# Mutating a nanobody against a YokU family protein

The target is a YokU family protein from Bacillaceae.

Target sequence: MNCMWCENNQIKEAKKDCYWILPDGLSSVQILQVPALSCKNCGLYLTDEMNHEIDFALYTRNLPTRKKEILYEELINAPYKATF

Starting nanobody sequence: QVQLVESGGGLVQPGGSLRLSCAASGFTNLFASAPLSGWFRQAPGQGLEAVAAILKKGGYIYYADSVKGRFTISRDNSKNTLYLQMNSLRAEDTAVYYCAAFVLDSYSPDGEYAYWGQGTLVTVSS

Predicted structure:
């Protein structure tokens, strides 16, 4: 796997704490231990697909809106916002 | 009052195709304006699984790994309708399929709104 920024082939799986600005532009949540890629030259990053997966979870998972941080594993394992 | 109504489910043989439709009423341009809309399914004895979704942001389309290359999500904003084209159906696709739209009330302390249909049964059996 090559780095999407500099194309070097020394990419490792890593974890990263990410701040996500919610769609209102005013609120944020910290998502802890997010799966990420580590490039020797560029540092830690998420692919577009990884970023979209977080957006998907934030829209669809039933999460406490008052929390300012959540573990990634808690986010992706939370129940969907369903009324049935 | 907002309603989502699925149609197009039924019994089909393995390898067959079905097209699911989800018509929205009571909310003009729901699928055009929702940040996320999509299809979910629940097989007997299983939890709810996300199948396919359209994210308004970036035009990103999500597919579960189990359906990639076989299912296609689309929408027709003029009909306020979401579609799921299901090709090359397998027995493990048997489930109740629900359409859903997720609107932005996460900005409100108590406002989280997801609209769900009542479901349409898809049975894949020989």

All structures and outcomes here come from computation, and none is measured experimentally.

## Design 1: p.Leu36Val and p.Asp105Phe

In the binder, numbered sequentially along its chain, CDR1 residue Leu36 rests against the target's helical Phe56, Tyr59 and Thr60, while Asp105 in CDR3 has no stable partner. The predicted effect of p.Leu36Val with p.Asp105Phe on affinity is beneficial, and both are carried forward.

Val36 gives up Thr60, while Phe105 meets target Leu22, Pro23 and Tyr59. The backbone of binder Leu104 also gains a hydrogen bond to target Lys81. Covering a nonpolar patch may help, but neither mutation can be credited alone.

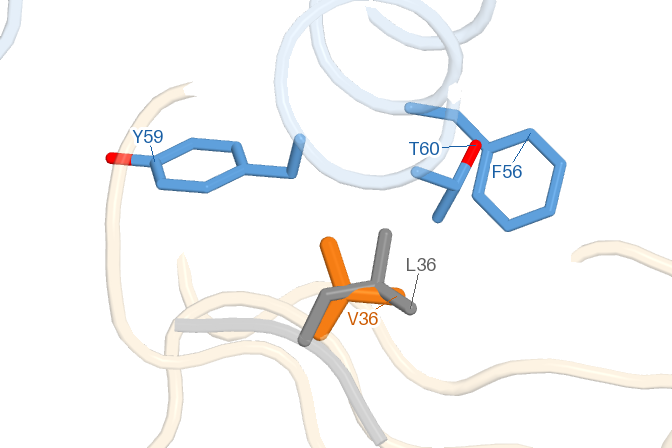
The p.Leu36Val site, with the old side chain gray, the new one orange, and target Phe56, Tyr59 and Thr60 blue. In every panel, a dashed line is a polar contact in that particular model; the text goes by what most predictions agree on, which may be fewer bonds.

## Design 2: p.Phe105Asp and p.Glu112Gln

In CDR3, Phe105, which covers target Leu22, Pro23 and Tyr59, returns to aspartate, and Glu112, beside target Lys81, becomes glutamine. According to the prediction, the binder holds the target no better or worse than the best design so far, so neither mutation is kept.

The pose shifts, Asp105 has no lasting contact, and Gln112 adds target Pro23. Either the ring at 105 is dispensable or these other changes offset its loss.

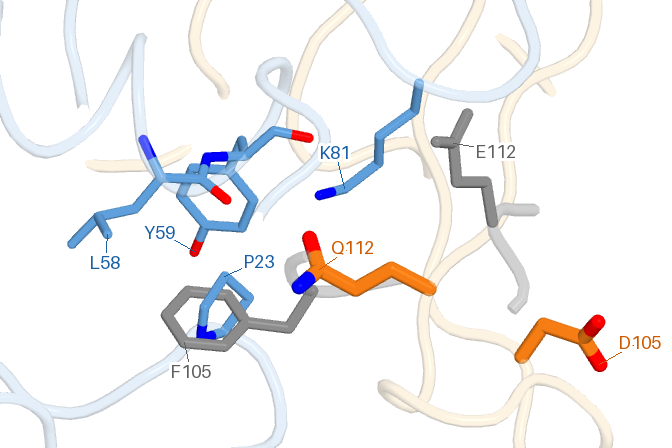
Mutations p.Phe105Asp and p.Glu112Gln near target Pro23, Leu58, Tyr59 and Lys81, with the old binder overlaid on the new pose.

## Design 3: p.Phe105Tyr

The same binder ring, against target Leu22, Pro23 and Tyr59, now receives a hydroxyl. In the modelled complex, this is an affinity-neutral change, and Phe105 stays.

Tyr105 keeps those partners and adds target Leu58, while binder Tyr107 loses target Pro64. The site seems to accommodate the hydroxyl without profiting from it.

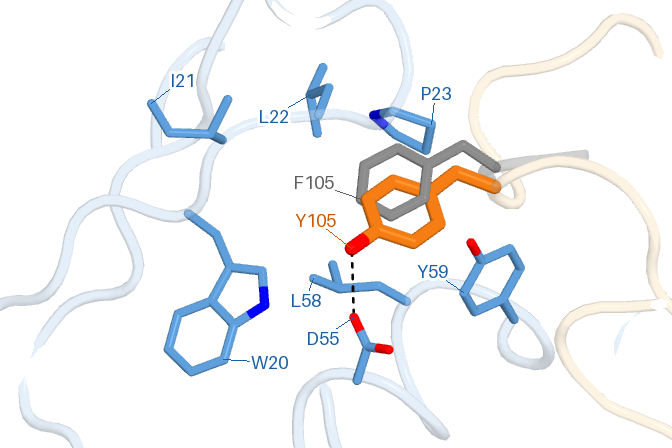
Mutation p.Phe105Tyr among target residues including Leu22, Pro23, Leu58 and Tyr59.

## Design 4: p.Leu55Tyr

Leu55 in CDR2 lies against His52 and Phe56 of the target helix. Set against the best design so far, the tyrosine variant has inferior predicted binding and is dropped.

Tyr55 hydrogen-bonds to the backbone of both residues, while binder Lys57 loses its salt bridge to target Asp55. Fitting a longer, polar-tipped side chain here may cost more than the new bonds repay.

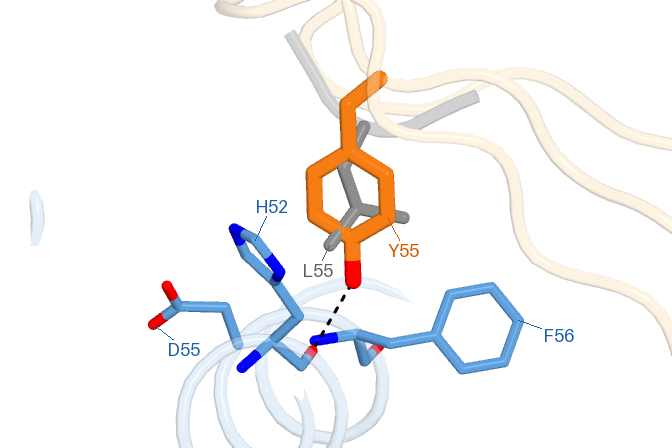
Mutation p.Leu55Tyr beside target His52, Asp55 and Phe56.

## Design 5: p.Phe102Arg

Phe102 in CDR3 touches target Tyr59, Thr60 and Lys81. The computed effect of arginine on affinity is strongly detrimental, so Phe102 remains.

No reliable pose emerges, leaving no contacts to interpret. Plausibly, a positive charge is a poor substitute for a nonpolar ring next to a lysine.

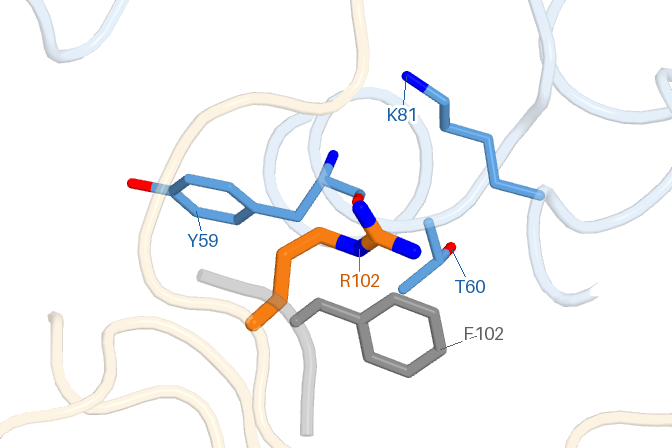
Mutation p.Phe102Arg with target Tyr59, Thr60 and Lys81.

## Design 6: p.Ala114Met

Ala114 in CDR3 only grazes target Lys81. Methionine is predicted to leave the binder's hold about the same and is not adopted.

Met114 does settle against Lys81, but contact between two flexible side chains probably contributes little.

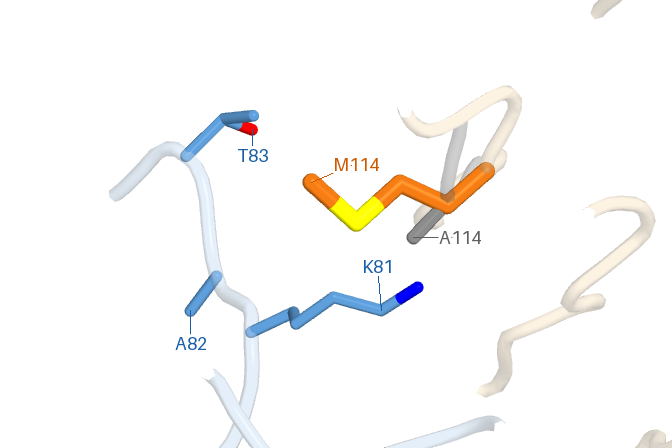
Mutation p.Ala114Met near target Lys81, Ala82 and Thr83.

## Design 7: p.Leu55Phe

Binder Leu55, against target His52 and Phe56, becomes phenylalanine. For the modelled complex, the change is affinity-neutral, and leucine is retained.

Phe55 touches target Asp55 and Phe56, and binder Lys57 again loses its salt bridge. This suggests that tyrosine's penalty comes from its hydroxyl more than from the ring or the broken bridge.

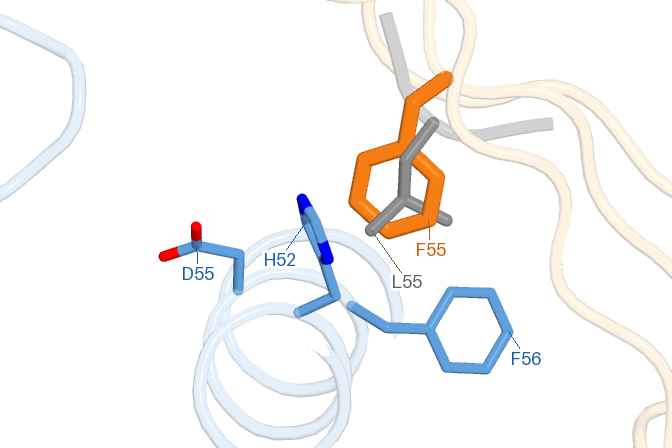
Mutation p.Leu55Phe beside target His52, Asp55 and Phe56.

## Design 8: p.Phe105Leu

Leucine replaces the binder ring that covers target Leu22, Pro23 and Tyr59. Compared with the best design so far, its computed binding is indistinguishable, and it is not carried forward.

Leu105 trades target Leu22 for Leu58 and keeps the other partners. Aromaticity appears unnecessary here.

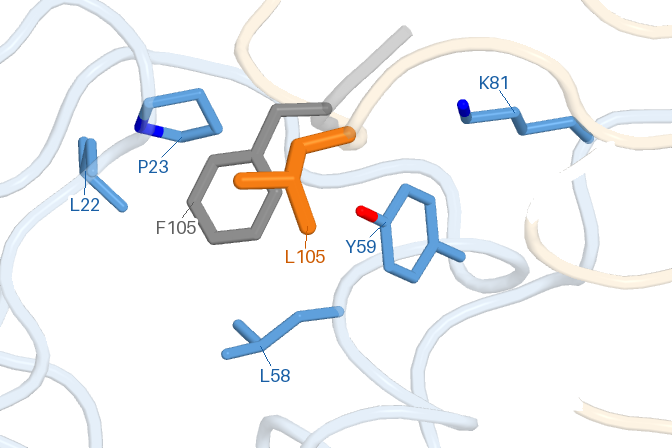
Mutation p.Phe105Leu with target Leu22, Pro23, Leu58, Tyr59 and Lys81.

## Design 9: p.Phe102Met

Binder Phe102, spanning target Tyr59, Thr60 and Lys81, becomes methionine. The expected effect on affinity is detrimental, and the mutation is discarded.

Met102 reaches only Thr60. Being nonpolar is apparently not enough: the broad, rigid ring may be what engages the target's helix and its Lys81 loop together.

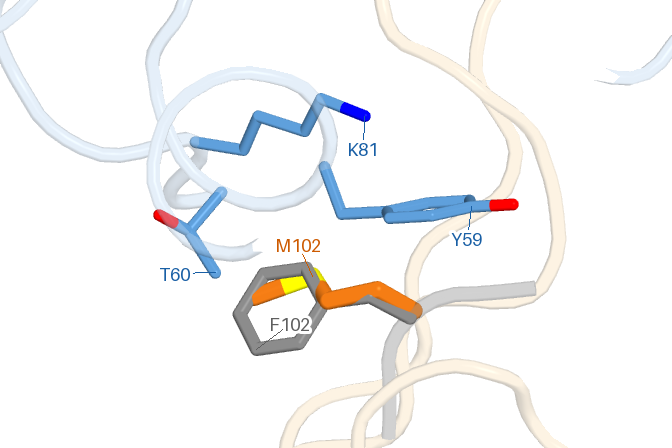
Mutation p.Phe102Met with target Tyr59, Thr60 and Lys81.

## Design 10: p.Lys57Thr

Lys57 in CDR2 forms the salt bridge to target Asp55. According to the prediction, threonine makes the binder neither better nor worse at holding the target, so lysine stays.

Thr57 merely brushes target His52. The bridge seems to be worth little, as is common when water competes for both charges.

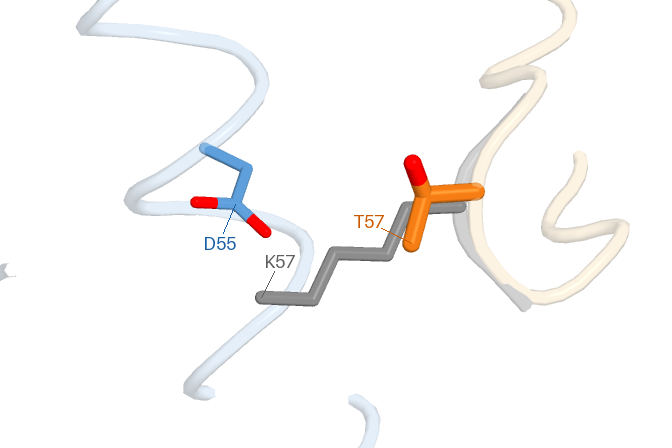
Mutation p.Lys57Thr near target Asp55.

## Design 11: p.Tyr62His

Tyr62 in CDR2 leans on target Phe56. In the modelled complex, histidine is an affinity-enhancing change, and this becomes the best design so far.

His62 keeps Phe56 and both touches and hydrogen-bonds to target Glu53, as binder Tyr60 now does too. The smaller ring probably lets both donors gather around the carboxylate.

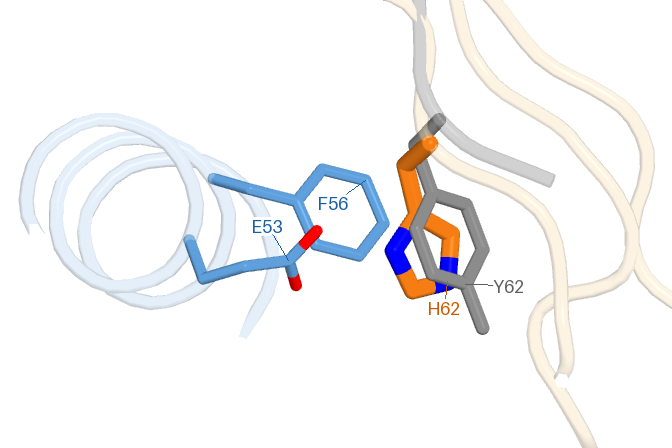
Mutation p.Tyr62His beside target Glu53 and Phe56.

## Design 12: p.Leu104Glu

Leu104 in CDR3 hydrogen-bonds to target Lys81 through its backbone. Set against the best design so far, the glutamate variant shows superior predicted binding and is carried forward.

Glu104 preserves that bond, while binder Ser106 and the Gly111 backbone gain hydrogen bonds to the same lysine, and binder Tyr107 reaches target Leu58. No new salt bridge appears, so the benefit may be indirect, through loop shape or a more negative environment for Lys81.

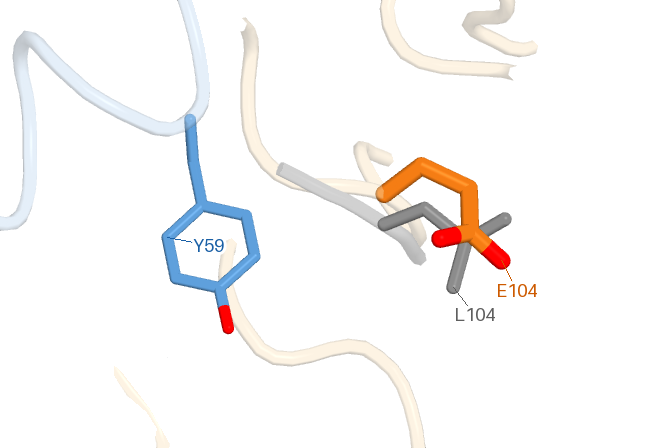
Mutation p.Leu104Glu near target Tyr59.

## Design 13: p.Phe105Val

Binder Phe105 now contacts target Leu22, Pro23, Asp24 and Tyr59. No effect on affinity is expected from valine, and phenylalanine stays.

Val105 keeps all these partners and adds target Leu58, suggesting that a small nonpolar side chain serves as well as a large one.

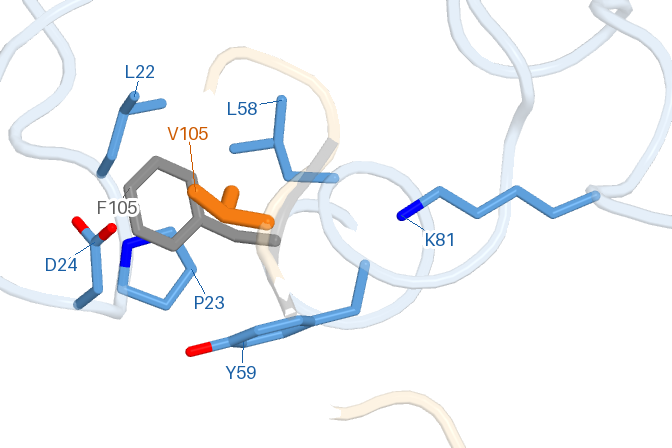
Mutation p.Phe105Val with target Leu22, Pro23, Asp24, Leu58, Tyr59 and Lys81.

## Design 14: p.Tyr107Ser

Tyr107 in CDR3 nestles among target Leu22, Val29, Leu58, Leu63 and Thr65. Serine is predicted to make the binder worse at holding the target and is rejected.

Ser107 has no persistent contact, the pose moves, and binder framework residues Leu48 and Tyr98 lose target Phe84. The large ring likely anchors the loop in a mostly hydrophobic pocket that serine cannot fill.

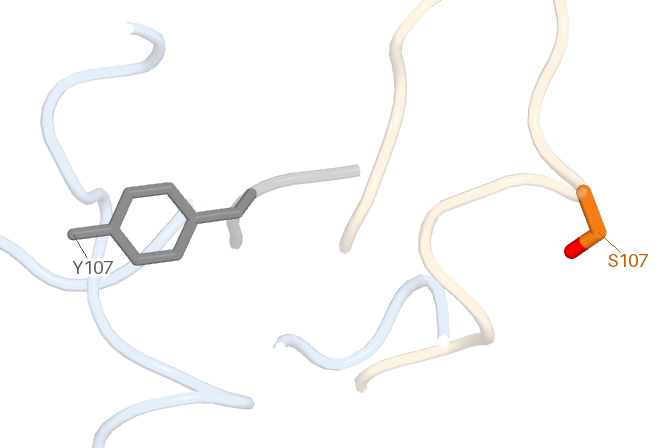
Mutation p.Tyr107Ser, with the old binder overlaid on the new pose and no target residue near enough to draw.

## Design 15: p.Leu55Tyr and p.Tyr60His

In CDR2, Leu55 touches target His52 and Phe56, while Tyr60 lies along target Glu49, His52 and Glu53, hydrogen-bonding to the last. In the modelled complex, the pair of mutations is a strongly affinity-reducing change, and neither is kept.

Both new residues hydrogen-bond to target His52, but binder positions 60 and 62 lose their bonds to Glu53, and the Lys57 salt bridge breaks. Losing Glu53 may compound the penalty already seen with Tyr55, although p.Tyr60His is not tested alone.

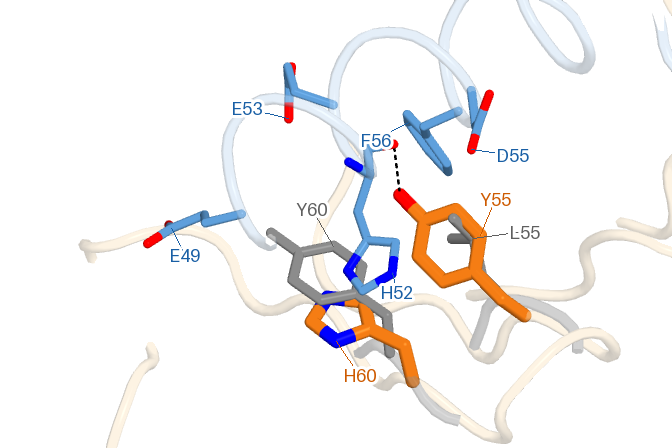
Mutations p.Leu55Tyr and p.Tyr60His with target Glu49, His52, Glu53, Asp55 and Phe56.

## Design 16: p.Val103Ile

Val103 in CDR3 makes only glancing contact with target Tyr59. The isoleucine variant's computed binding is indistinguishable from that of the best design so far, so valine remains.

Ile103 is just as peripheral, and its extra carbon presumably finds nothing to cover.

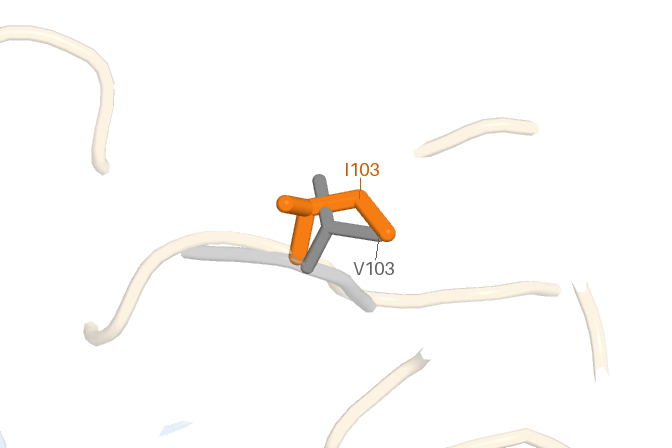
Mutation p.Val103Ile, with no target residue near enough to draw.

## The final design: p.Leu36Val, p.Tyr62His, p.Leu104Glu and p.Asp105Phe

Design 12 is the best overall, with a confidently modelled interface and far better predicted binding than the starting nanobody.

Final sequence: QVQLVESGGGLVQPGGSLRLSCAASGFTNLFASAPVSGWFRQAPGQGLEAVAAILKKGGYIHYADSVKGRFTISRDNSKNTLYLQMNSLRAEDTAVYYCAAFVEFSYSPDGEYAYWGQGTLVTVSS

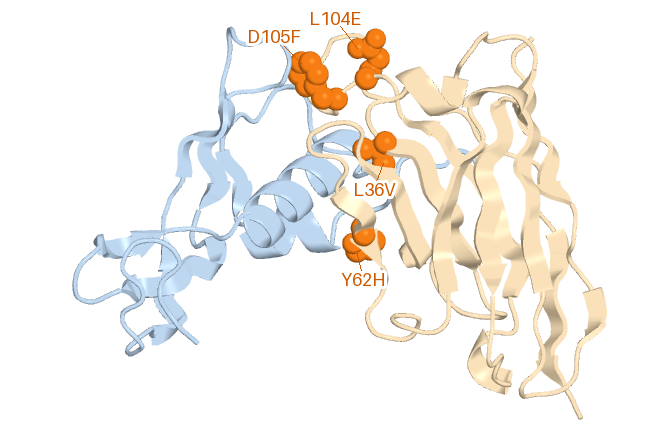
The final complex, with the target pale blue, the binder pale orange, and side chains that differ from the start as orange spheres.

## What this target wants from a binder

The predictions favor two aromatic anchors in CDR3: Phe102 against target Tyr59, Thr60 and Lys81, and Tyr107 among target Leu22, Val29, Leu58 and Leu63. They prefer glutamate to leucine at binder position 104, with the loop hydrogen-bonding around target Lys81. Binder framework residues, including Leu48 and Trp116, cover the target's Tyr80 to Phe84 stretch, though no mutation tests them.

Along the target helix, the predictions favor a nonpolar residue at binder position 55 against Phe56, with binder Tyr60 and His62 bonding to Glu53. Binder Val36 and Phe105 help as a pair, yet tyrosine, leucine and valine also serve at 105. The substitutions tried at binder positions 57, 103 and 114 make little difference.

The changes to avoid in the binder, as modelled, are arginine or methionine at 102, serine at 107, and tyrosine at 55, especially together with histidine at 60.